Stepwise Edits to a Nanobody Against a YCII-Related Domain Protein

The target was a YCII-related domain-containing protein from Pseudomonadota, and the binder was a 113-residue nanobody. Structures and binding effects alike were computed here, not measured. Residues were numbered sequentially along each chain. Each step altered the incumbent, meaning the best design so far.

Target sequence: MFVVLLTYTKPMDAVEAVRGIHREFLDRLYQQDILLASGPQIPKTGGVLIARGGRSKDELMDILREDPFYIQDMATYNIIEFDPVKHHAAIKDLL
Starting nanobody sequence: DVQLQASGGGSVQAGGSLRLSCVASQNILSINLMGWYRQVPGSQRERVALIFYKSAAYAGSVEGRFTISRDNAKNSIYLQMNNLKPEDSAVYYCRANRFGSYWGQGTQVTVSS

Here is the predicted structure of the unmutated complex.
């Protein structure tokens, strides 16, 4: 599984201007069964994506390079891969 | 490689309208993010409008006046520019992003007061 940490590199007004097309990109990743959850950090310094396993970190990064936030230089991306050796039974089939 | 050809520029009076077109040489179904930028001499190119599938984003200075659209059958994007102002005068460029950036030739827009 993956945790992707987005850190904003532009002021919030610049980030908000492209947020709609970023959400369209995420909707397509949900449709492809790549993402499990996503949302803004608290406090709102960036975002978090939770992605399914089955791809390499490099394959996931290639997908994320198509994100309007990445292309427009709105955020940096830190991908953390982990082995979910312990997990809630409800998500066993989502790993 | 993607080749982009922009057209539709010209001279209009303030309050007028223009429609820019950008035709891609290849199938744009595989190009997820496209857009329009503009440049005044001596300044950096500034973002005007972006389109990602059917969702769009606009610079604040053009929101409500400009509309970006995409026609996959014609391998084209468009910029409908309404209620034009002298400050909209610039060279307009189209851009496509797919594993890198591809730029069209500019088309001049001149808005006289």
């Amino acid at each position: 599984m993956f945790v992707v940490l987005l850190t904003y590199t532009k002021p919030m007004d610049a980030v908000e201007a492209v947020r709609g097309i970023h959400r369209e990109f995420l909707d397509r990743l949900y449709q492809q069964d790549i993402l499990l959850a996503s949302g803004p950090q608290i406090p709102k310094t960036g975002g978090v994506l939770i992605a399914r396993g089955g791809r390499s970190k490099d394959e996931l990064m290639d997908i994320l390079r198509e994100d309007p936030f990445y292309i427009q230089d709105m955020a940096t991306y830190n991908i953390i891969e982990f082995d979910p050796v312990k997990h809630h039974a409800a998500i066993k089939d989502l790993l | 490689d993607v080749q982009l050809q922009a057209s539709g520029g010209g001279s209009v009076q303030a309050g007028g309208s223009l429609r820019l077109s950008c035709v891609a040489s290849q199938n744009i179904l595989s190009i997820n993010l496209m857009g329009w930028y503009r440049q005044v001499p001596g300044s950096q190119r500034e973002r005007v409008a972006l389109i990602f599938y059917k969702s769009a984003a606009y610079a604040g200075s053009v929101e409500g006046r400009f509309t970006i659209s995409r026609d996959n059958a014609k391998n084209s994007i468009y910029l409908q520019m309404n209620n034009l102002k002298p400050e909209d005068s610039a060279v307009y460029y189209c851009r496509a992003n797919r594993f890198g950036s591809y730029w069209g030739q500019g088309t001049q827009v001149t808005v006289s007061s």

In the starting model, the nanobody's CDR2 lay along a target helix. Binder F52 met target I21, E24, F25 and P68, while L50 and A57 covered I21, with L50 also reaching Q72 and A57 reaching V18. Y53 and S55 sat by the charged residues, Y53 hydrogen bonded to R28 and S55 to E24. From CDR1, L33 rested against P68 and I71, and from CDR3, N97 touched I71. Framework residues Y37 and R47 each hydrogen bonded to target Q72. The site was therefore a nonpolar strip edged with charged and polar groups.

1. The edits were Y to D at position 53, A to V at 56 and N to I at 97. In the incumbent, Y53 lay on target E24 and R28 and hydrogen bonded to R28, A56 only grazed I21, and N97 rested on I71. Binding was evaluated for the three edits together, which were predicted to hurt it badly, so the starting design remained the incumbent. The model gave no reliable placement for the variant. D53 would have brought a negative charge near E24, a possible cost, but the edits could not be separated.

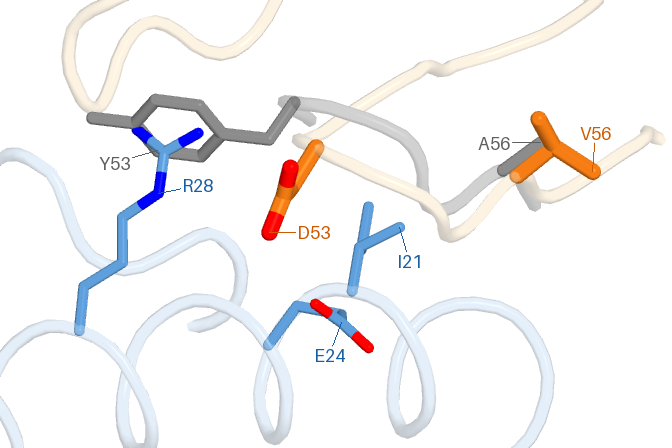
Close-up of Y53D and A56V with target I21, E24 and R28; the old side chains are gray, the new ones orange and the target's residues blue. Here and below, any dashes link polar atoms that lie close in one sampled model; a bond that most other predictions lack is treated as absent in the text.

2. The edits were L to Y at position 33 and Y to I at 53. L33 sat against target P68 and I71, and Y53 covered E24 and R28 with a hydrogen bond to R28. The double variant's affinity probably sank far below the incumbent's, which was kept. The binding mode could not be predicted with confidence. Tyrosine is larger and more polar than leucine, so it may have fitted poorly beside P68 and I71, though I53 may have contributed.

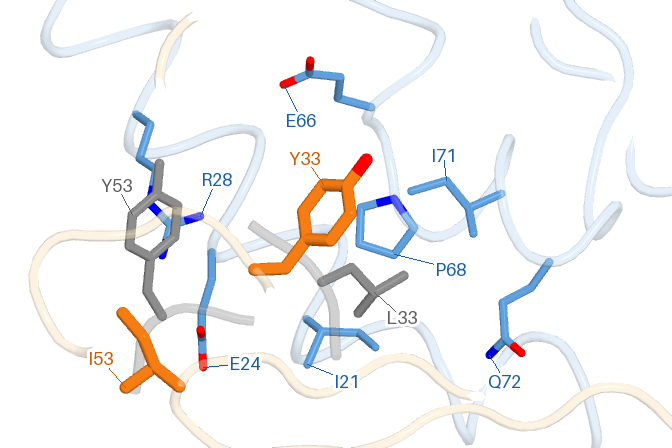
Close-up of L33Y and Y53I with target I21, E24, R28, E66, P68, I71 and Q72.

3. The edits were F to W at position 52 and A to I at 56. F52 filled the space among target I21, E24, F25 and P68, while A56 made only slight contact with I21. In the event of this pair, affinity for the target would probably decrease greatly, and the incumbent stood. No dependable interface was modelled. Tryptophan's greater bulk may have been too much for the space F52 occupied, but the pair was not tested apart.

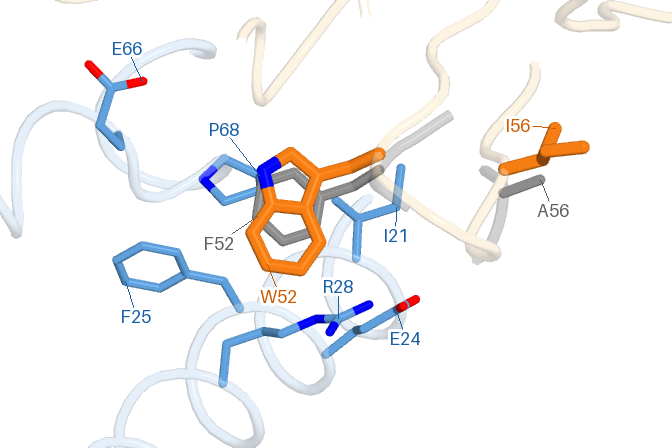
Close-up of F52W and A56I with target I21, E24, F25, R28, E66 and P68.

4. The edits were A to I at position 56 and F to R at 99. A56 lightly met target I21, and F99 lightly met E66. Binding was evaluated for the pair, which was predicted neither to help nor to hurt it; the incumbent was retained. I56 still only brushed I21, while the backbone of R99 hydrogen bonded to E66. A positive side chain is plausibly at ease near that acidic residue, which may be why losing the aromatic ring cost little.

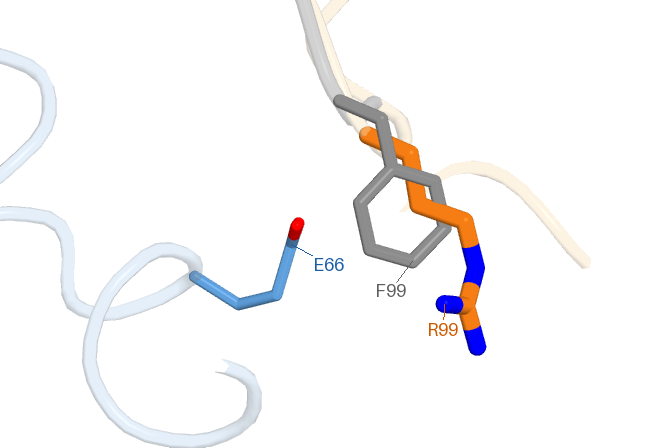
Close-up of F99R with target E66.

5. The edits were F to N at position 52 and A to S at 57. F52 covered target I21, E24, F25 and P68, and A57 lay on V18 and I21. The double variant's affinity probably fell far below the incumbent's, so neither edit was carried forward. The prediction offered no trustworthy pose. Asparagine is smaller and polar, and probably made a poor substitute for an aromatic ring against I21, F25 and P68; the share due to S57 was unresolved.

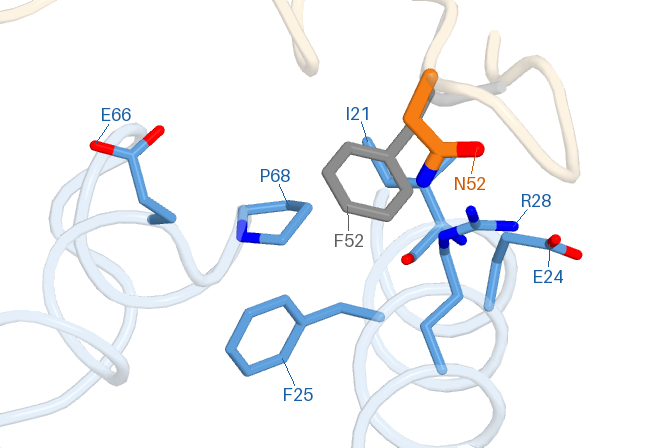
Close-up of F52N, laid onto the earlier design's pose, with target I21, E24, F25, R28, E66 and P68.

6. The edits were A to F at position 57 and N to M at 97. A57 sat on target V18 and I21, and N97 on I71. In the event of both edits, affinity would probably drop by a wide margin, and the incumbent was unchanged. The variant had no well-defined predicted interface. Phenylalanine is much larger than alanine and may have crowded the helix at V18 and I21, although M97 could also have been at fault.

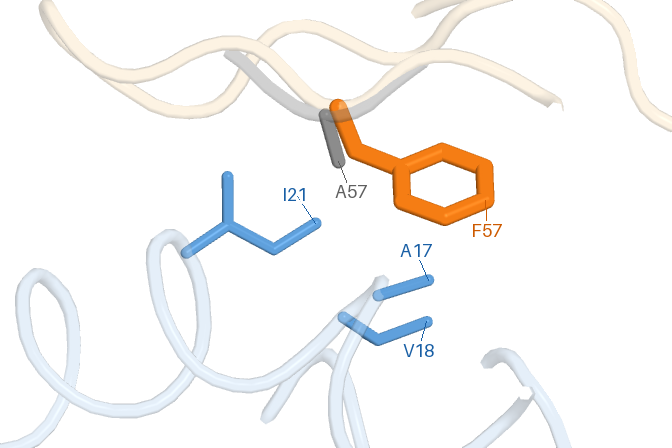
Close-up of A57F with target A17, V18 and I21.

7. The edits were L to V at position 33 and A to K at 57. L33 contacted target P68 and I71, and A57 contacted V18 and I21. Binding was evaluated for the two edits together, which were predicted to hurt it severely; the incumbent stayed in place. Again the modelled pose was too uncertain to read. A long, charged lysine was probably ill suited to the nonpolar V18 and I21, while valine's smaller side chain may have covered P68 and I71 less well.

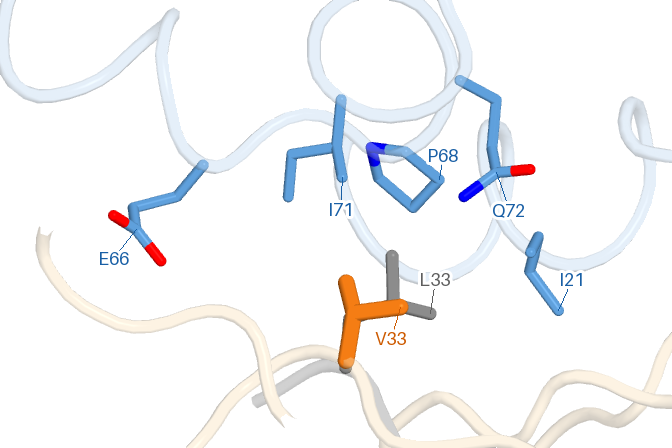
Close-up of L33V, laid onto the earlier design's pose, with target I21, E66, P68, I71 and Q72.

8. The edits were Y to G at position 53 and R to K at 95. Y53 covered target E24 and R28 and hydrogen bonded to R28, while R95 had only slight contact with Q72. The double variant's affinity probably rose above the incumbent's, and it became the new incumbent. G53 kept only a light touch on E24 and R28, and K95 had no steady target contact. Yet F52 now also met R28, and the backbones of K54 and S55 hydrogen bonded to E24, while A57 lost its contact with I21. Removing the bulky tyrosine may have let its neighbors settle closer, though R95K was not isolated.

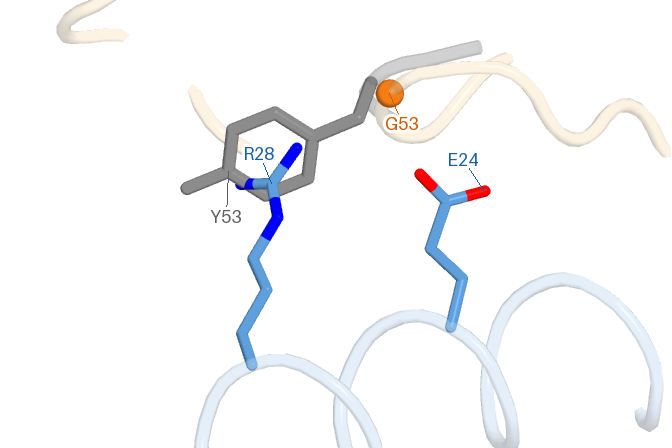
Close-up of Y53G with target E24 and R28.

9. The edits were F to W at position 52 and F to N at 99. F52 now spanned target I21, E24, F25, R28 and P68, and F99 lay on E66 with a backbone hydrogen bond to it. In the event of this combination, affinity would probably decrease sharply, and the step 8 design was kept. No credible binding pose emerged. Tryptophan's extra size was again a plausible problem, but N99 changed at the same time.

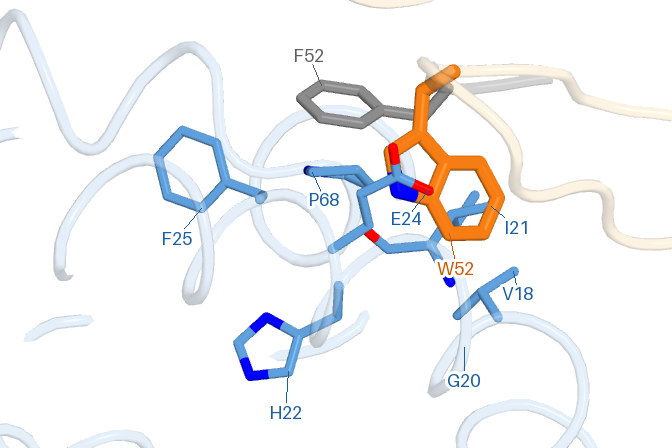
Close-up of F52W, laid onto the earlier design's pose, with target V18, G20, I21, H22, E24, F25 and P68.

10. The edits were F to I at position 52 and S to F at 55. F52 had the same broad contacts as before, and S55 lay on target I21 and E24, hydrogen bonding to E24 through both backbone and side chain. Binding was evaluated for the pair, which was predicted to hurt it greatly; the incumbent held. The interface could not be modelled reliably. I52 lacked an aromatic ring, and F55 put a large nonpolar group beside charged E24. Either might have been responsible.

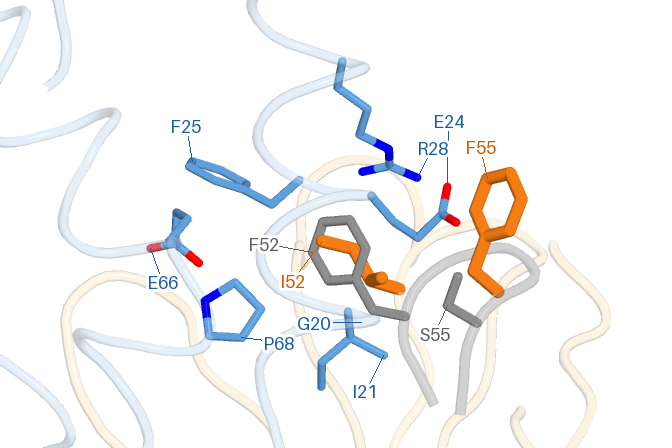
Close-up of F52I and S55F with target G20, I21, E24, F25, R28, E66 and P68.

11. The edits were L to K at position 50 and F to S at 99. L50 rested on target I21 and Q72, and F99 on E66, with its backbone hydrogen bond. The double variant's affinity probably sank well below the incumbent's, so both edits were dropped. The model did not settle on a believable pose. Placing lysine's charge against nonpolar I21 was a likely penalty, though the part played by S99 was unknown.

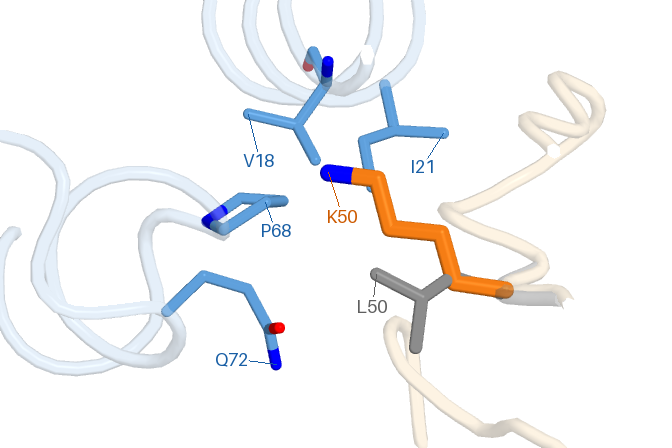
Close-up of L50K, laid onto the earlier design's pose, with target V18, I21, P68 and Q72.

12. The edits were G to E at position 53 and S to D at 55. G53 only skimmed target E24 and R28, whereas S55 contacted I21 and E24 and hydrogen bonded to E24. In the event of both edits, affinity would probably decrease, and the incumbent was not replaced. E53 formed a salt bridge with R28 but also lay against E24. D55 still touched I21 and E24, now with like charges close together, and K54 lost its backbone hydrogen bond to E24. Repulsion between acidic groups probably outweighed the new salt bridge.

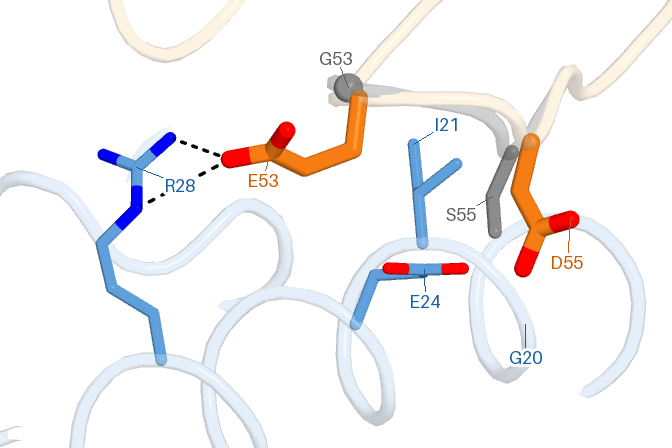
Close-up of S55D and G53E with target G20, I21, E24 and R28.

13. The edits were F to Y at position 52 and F to K at 99. F52 covered target I21, E24, F25, R28 and P68, and F99 met E66 by side chain and backbone hydrogen bond. Binding was evaluated for the pair, which was predicted neither to help nor to hurt it, and the incumbent was kept. Y52 preserved every one of F52's contacts, K99 only grazed E66, and L33 lost its contact with P68. Tyrosine retained the aromatic ring, which may explain why the change was tolerated.

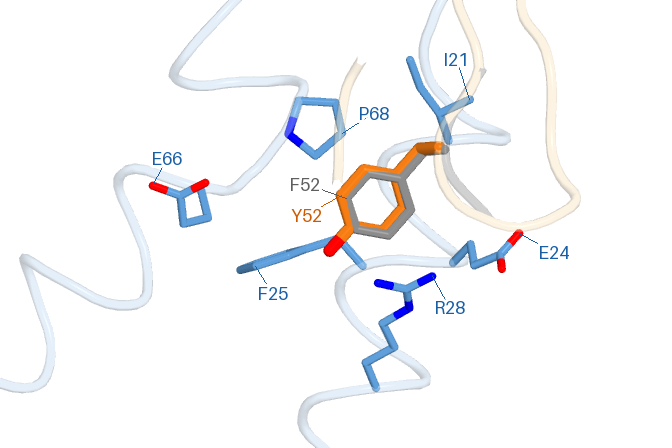
Close-up of F52Y with target I21, E24, F25, R28, E66 and P68.

14. The edits were F to R at position 52 and Y to L at 58. F52 held its central place among target I21, E24, F25, R28 and P68, while Y58 had no steady target contact. The double variant's affinity probably lay far below the incumbent's, which remained unchanged. Its placement was not predicted with any confidence. Arginine would have set a positive charge among nonpolar residues and near the like-charged R28, a probable cost, although Y58L was not tested alone.

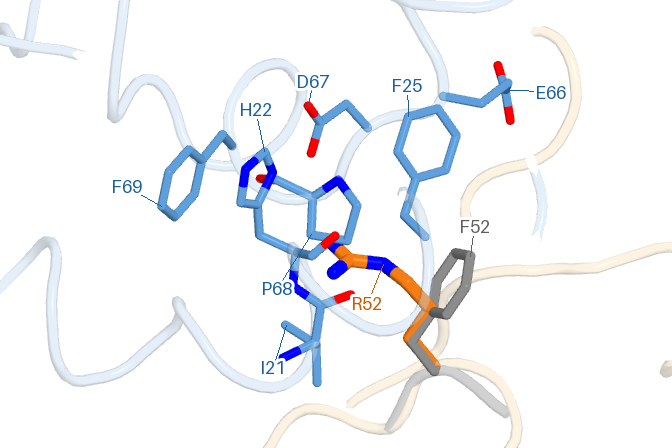
Close-up of F52R, laid onto the earlier design's pose, with target I21, H22, F25, E66, D67, P68 and F69.

15. The edits were A to G at position 57 and F to N at 99. A57 lay on target V18, and F99 contacted E66 with a backbone hydrogen bond. In the event of these edits, affinity would probably decrease, and the incumbent was carried on. G57 made only slight contact with A17 and I21, and N99 only slight contact with E66, while binder R47 gained a hydrogen bond to the backbone of target A14. Losing alanine's small nonpolar side chain may have weakened the hold on the helix, but N99 may have mattered too.

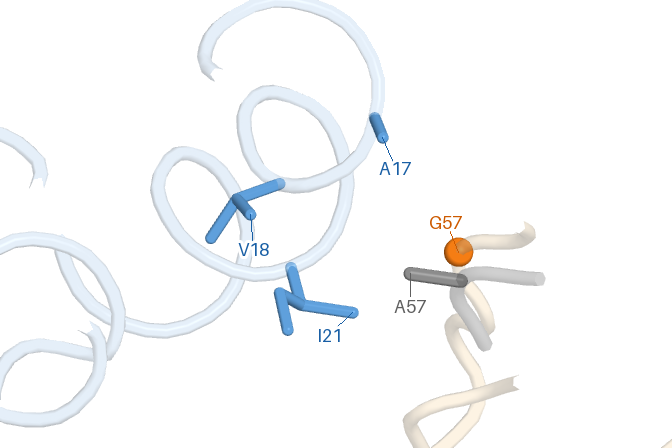
Close-up of A57G with target A17, V18 and I21.

16. The edits were K to T at position 54 and F to K at 99. K54 reached target E24 through a backbone hydrogen bond, and F99 met E66 as before. Binding was evaluated for the pair, which was predicted to leave it about level, so the incumbent stayed. T54 kept the backbone hydrogen bond to E24 and added one from its side chain, while K99 merely skirted E66. The added hydrogen bond may have been offset by losing lysine's positive charge near E24.

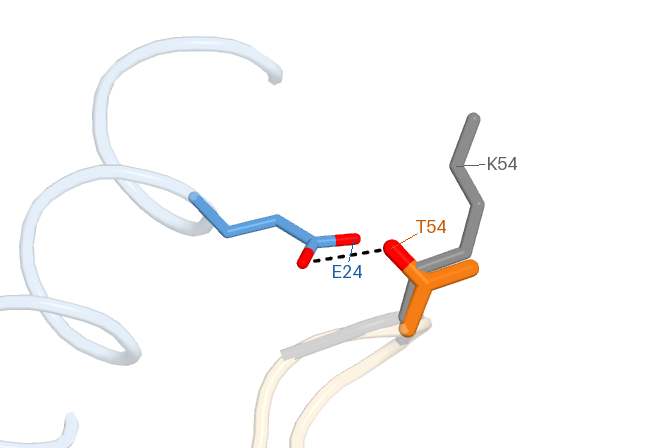
Close-up of K54T with target E24.

17. The edits were S to A at position 55 and A to T at 56. S55 lay on target I21 and E24, with backbone and side-chain hydrogen bonds to E24, and A56 just reached I21. The double variant's affinity probably rose above the incumbent's, and it took over as the incumbent. A55 kept its contact with I21 and E24 but lost both hydrogen bonds, and T56 still only brushed I21. Elsewhere, S30 hydrogen bonded to R28 and I31 lay against it. Those gains may have compensated for the lost bonds, but the two edits were not separated.

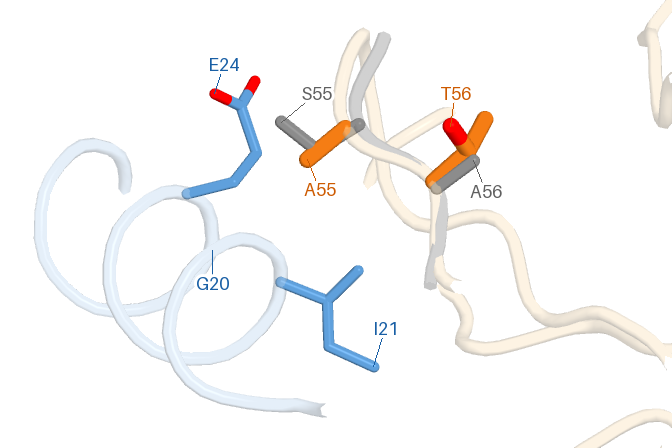
Close-up of S55A and A56T with target G20, I21 and E24.

18. The edits were N to G at position 32, R to K at 98 and F to G at 99. N32 and R98 each had slight contact with target E66, and F99 lay on E66 with a backbone hydrogen bond. In the event of all three, affinity would probably increase, and this variant became the incumbent. G32 lost steady contact, K98 still grazed E66, and G99 kept the backbone hydrogen bond. The contacts of S30 and I31 with R28 disappeared, and binder R70 came close to that like-charged residue. These contacts did not explain the predicted gain.

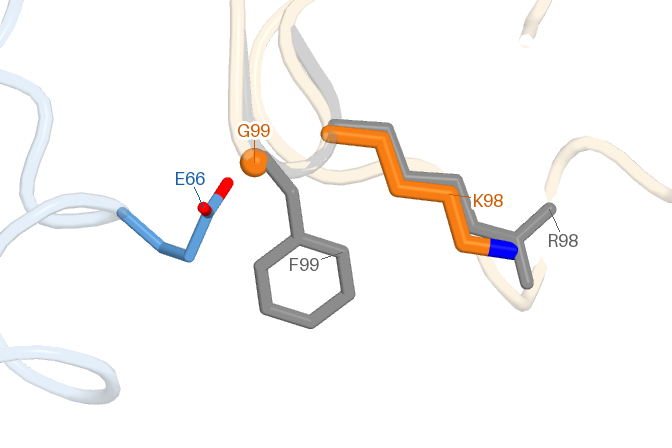
Close-up of F99G and R98K with target E66.

The step 18 design was the overall best, with a confidently modelled interface and a large predicted improvement over the starting nanobody.

Final nanobody sequence: DVQLQASGGGSVQAGGSLRLSCVASQNILSIGLMGWYRQVPGSQRERVALIFGKATAYAGSVEGRFTISRDNAKNSIYLQMNNLKPEDSAVYYCKANKGGSYWGQGTQVTVSS

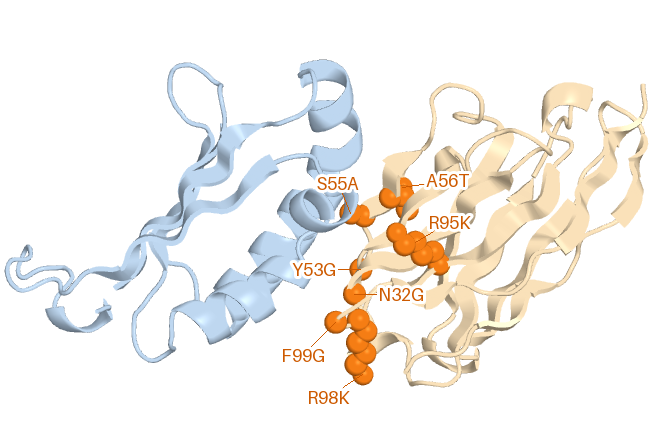
The whole final complex, with the target pale blue, the binder pale orange and the side chains that differ from the start shown as orange spheres.

Taken together, the predictions favored a binder that keeps a nonpolar core against the target's I21, F25, P68 and I71. Position 52 was its center and appeared to need a phenylalanine-sized aromatic: tyrosine was tolerated, while tryptophan, isoleucine, asparagine and arginine all appeared in failed combinations. Leucine was the safest choice at 33 and 50, though its replacements were never tested alone. Position 57 favored alanine, since glycine, serine, phenylalanine and lysine all came with losses, each alongside another edit. N97 was best left in place against I71, as its replacements were tried only in failing sets.

Around that core, the predictions favored small residues beside E24 and R28, with glycine at 53 and alanine at 55 in the improved designs. Added acids there are best avoided, because E24 is already negative. At 54, lysine and threonine looked interchangeable. Near E66, position 99 did not need its aromatic ring: arginine and lysine held level, and glycine was part of an improvement, whereas asparagine and serine appeared only in losing pairs. Y37 and R47, never edited, supplied hydrogen bonds to Q72 and are sensible to preserve.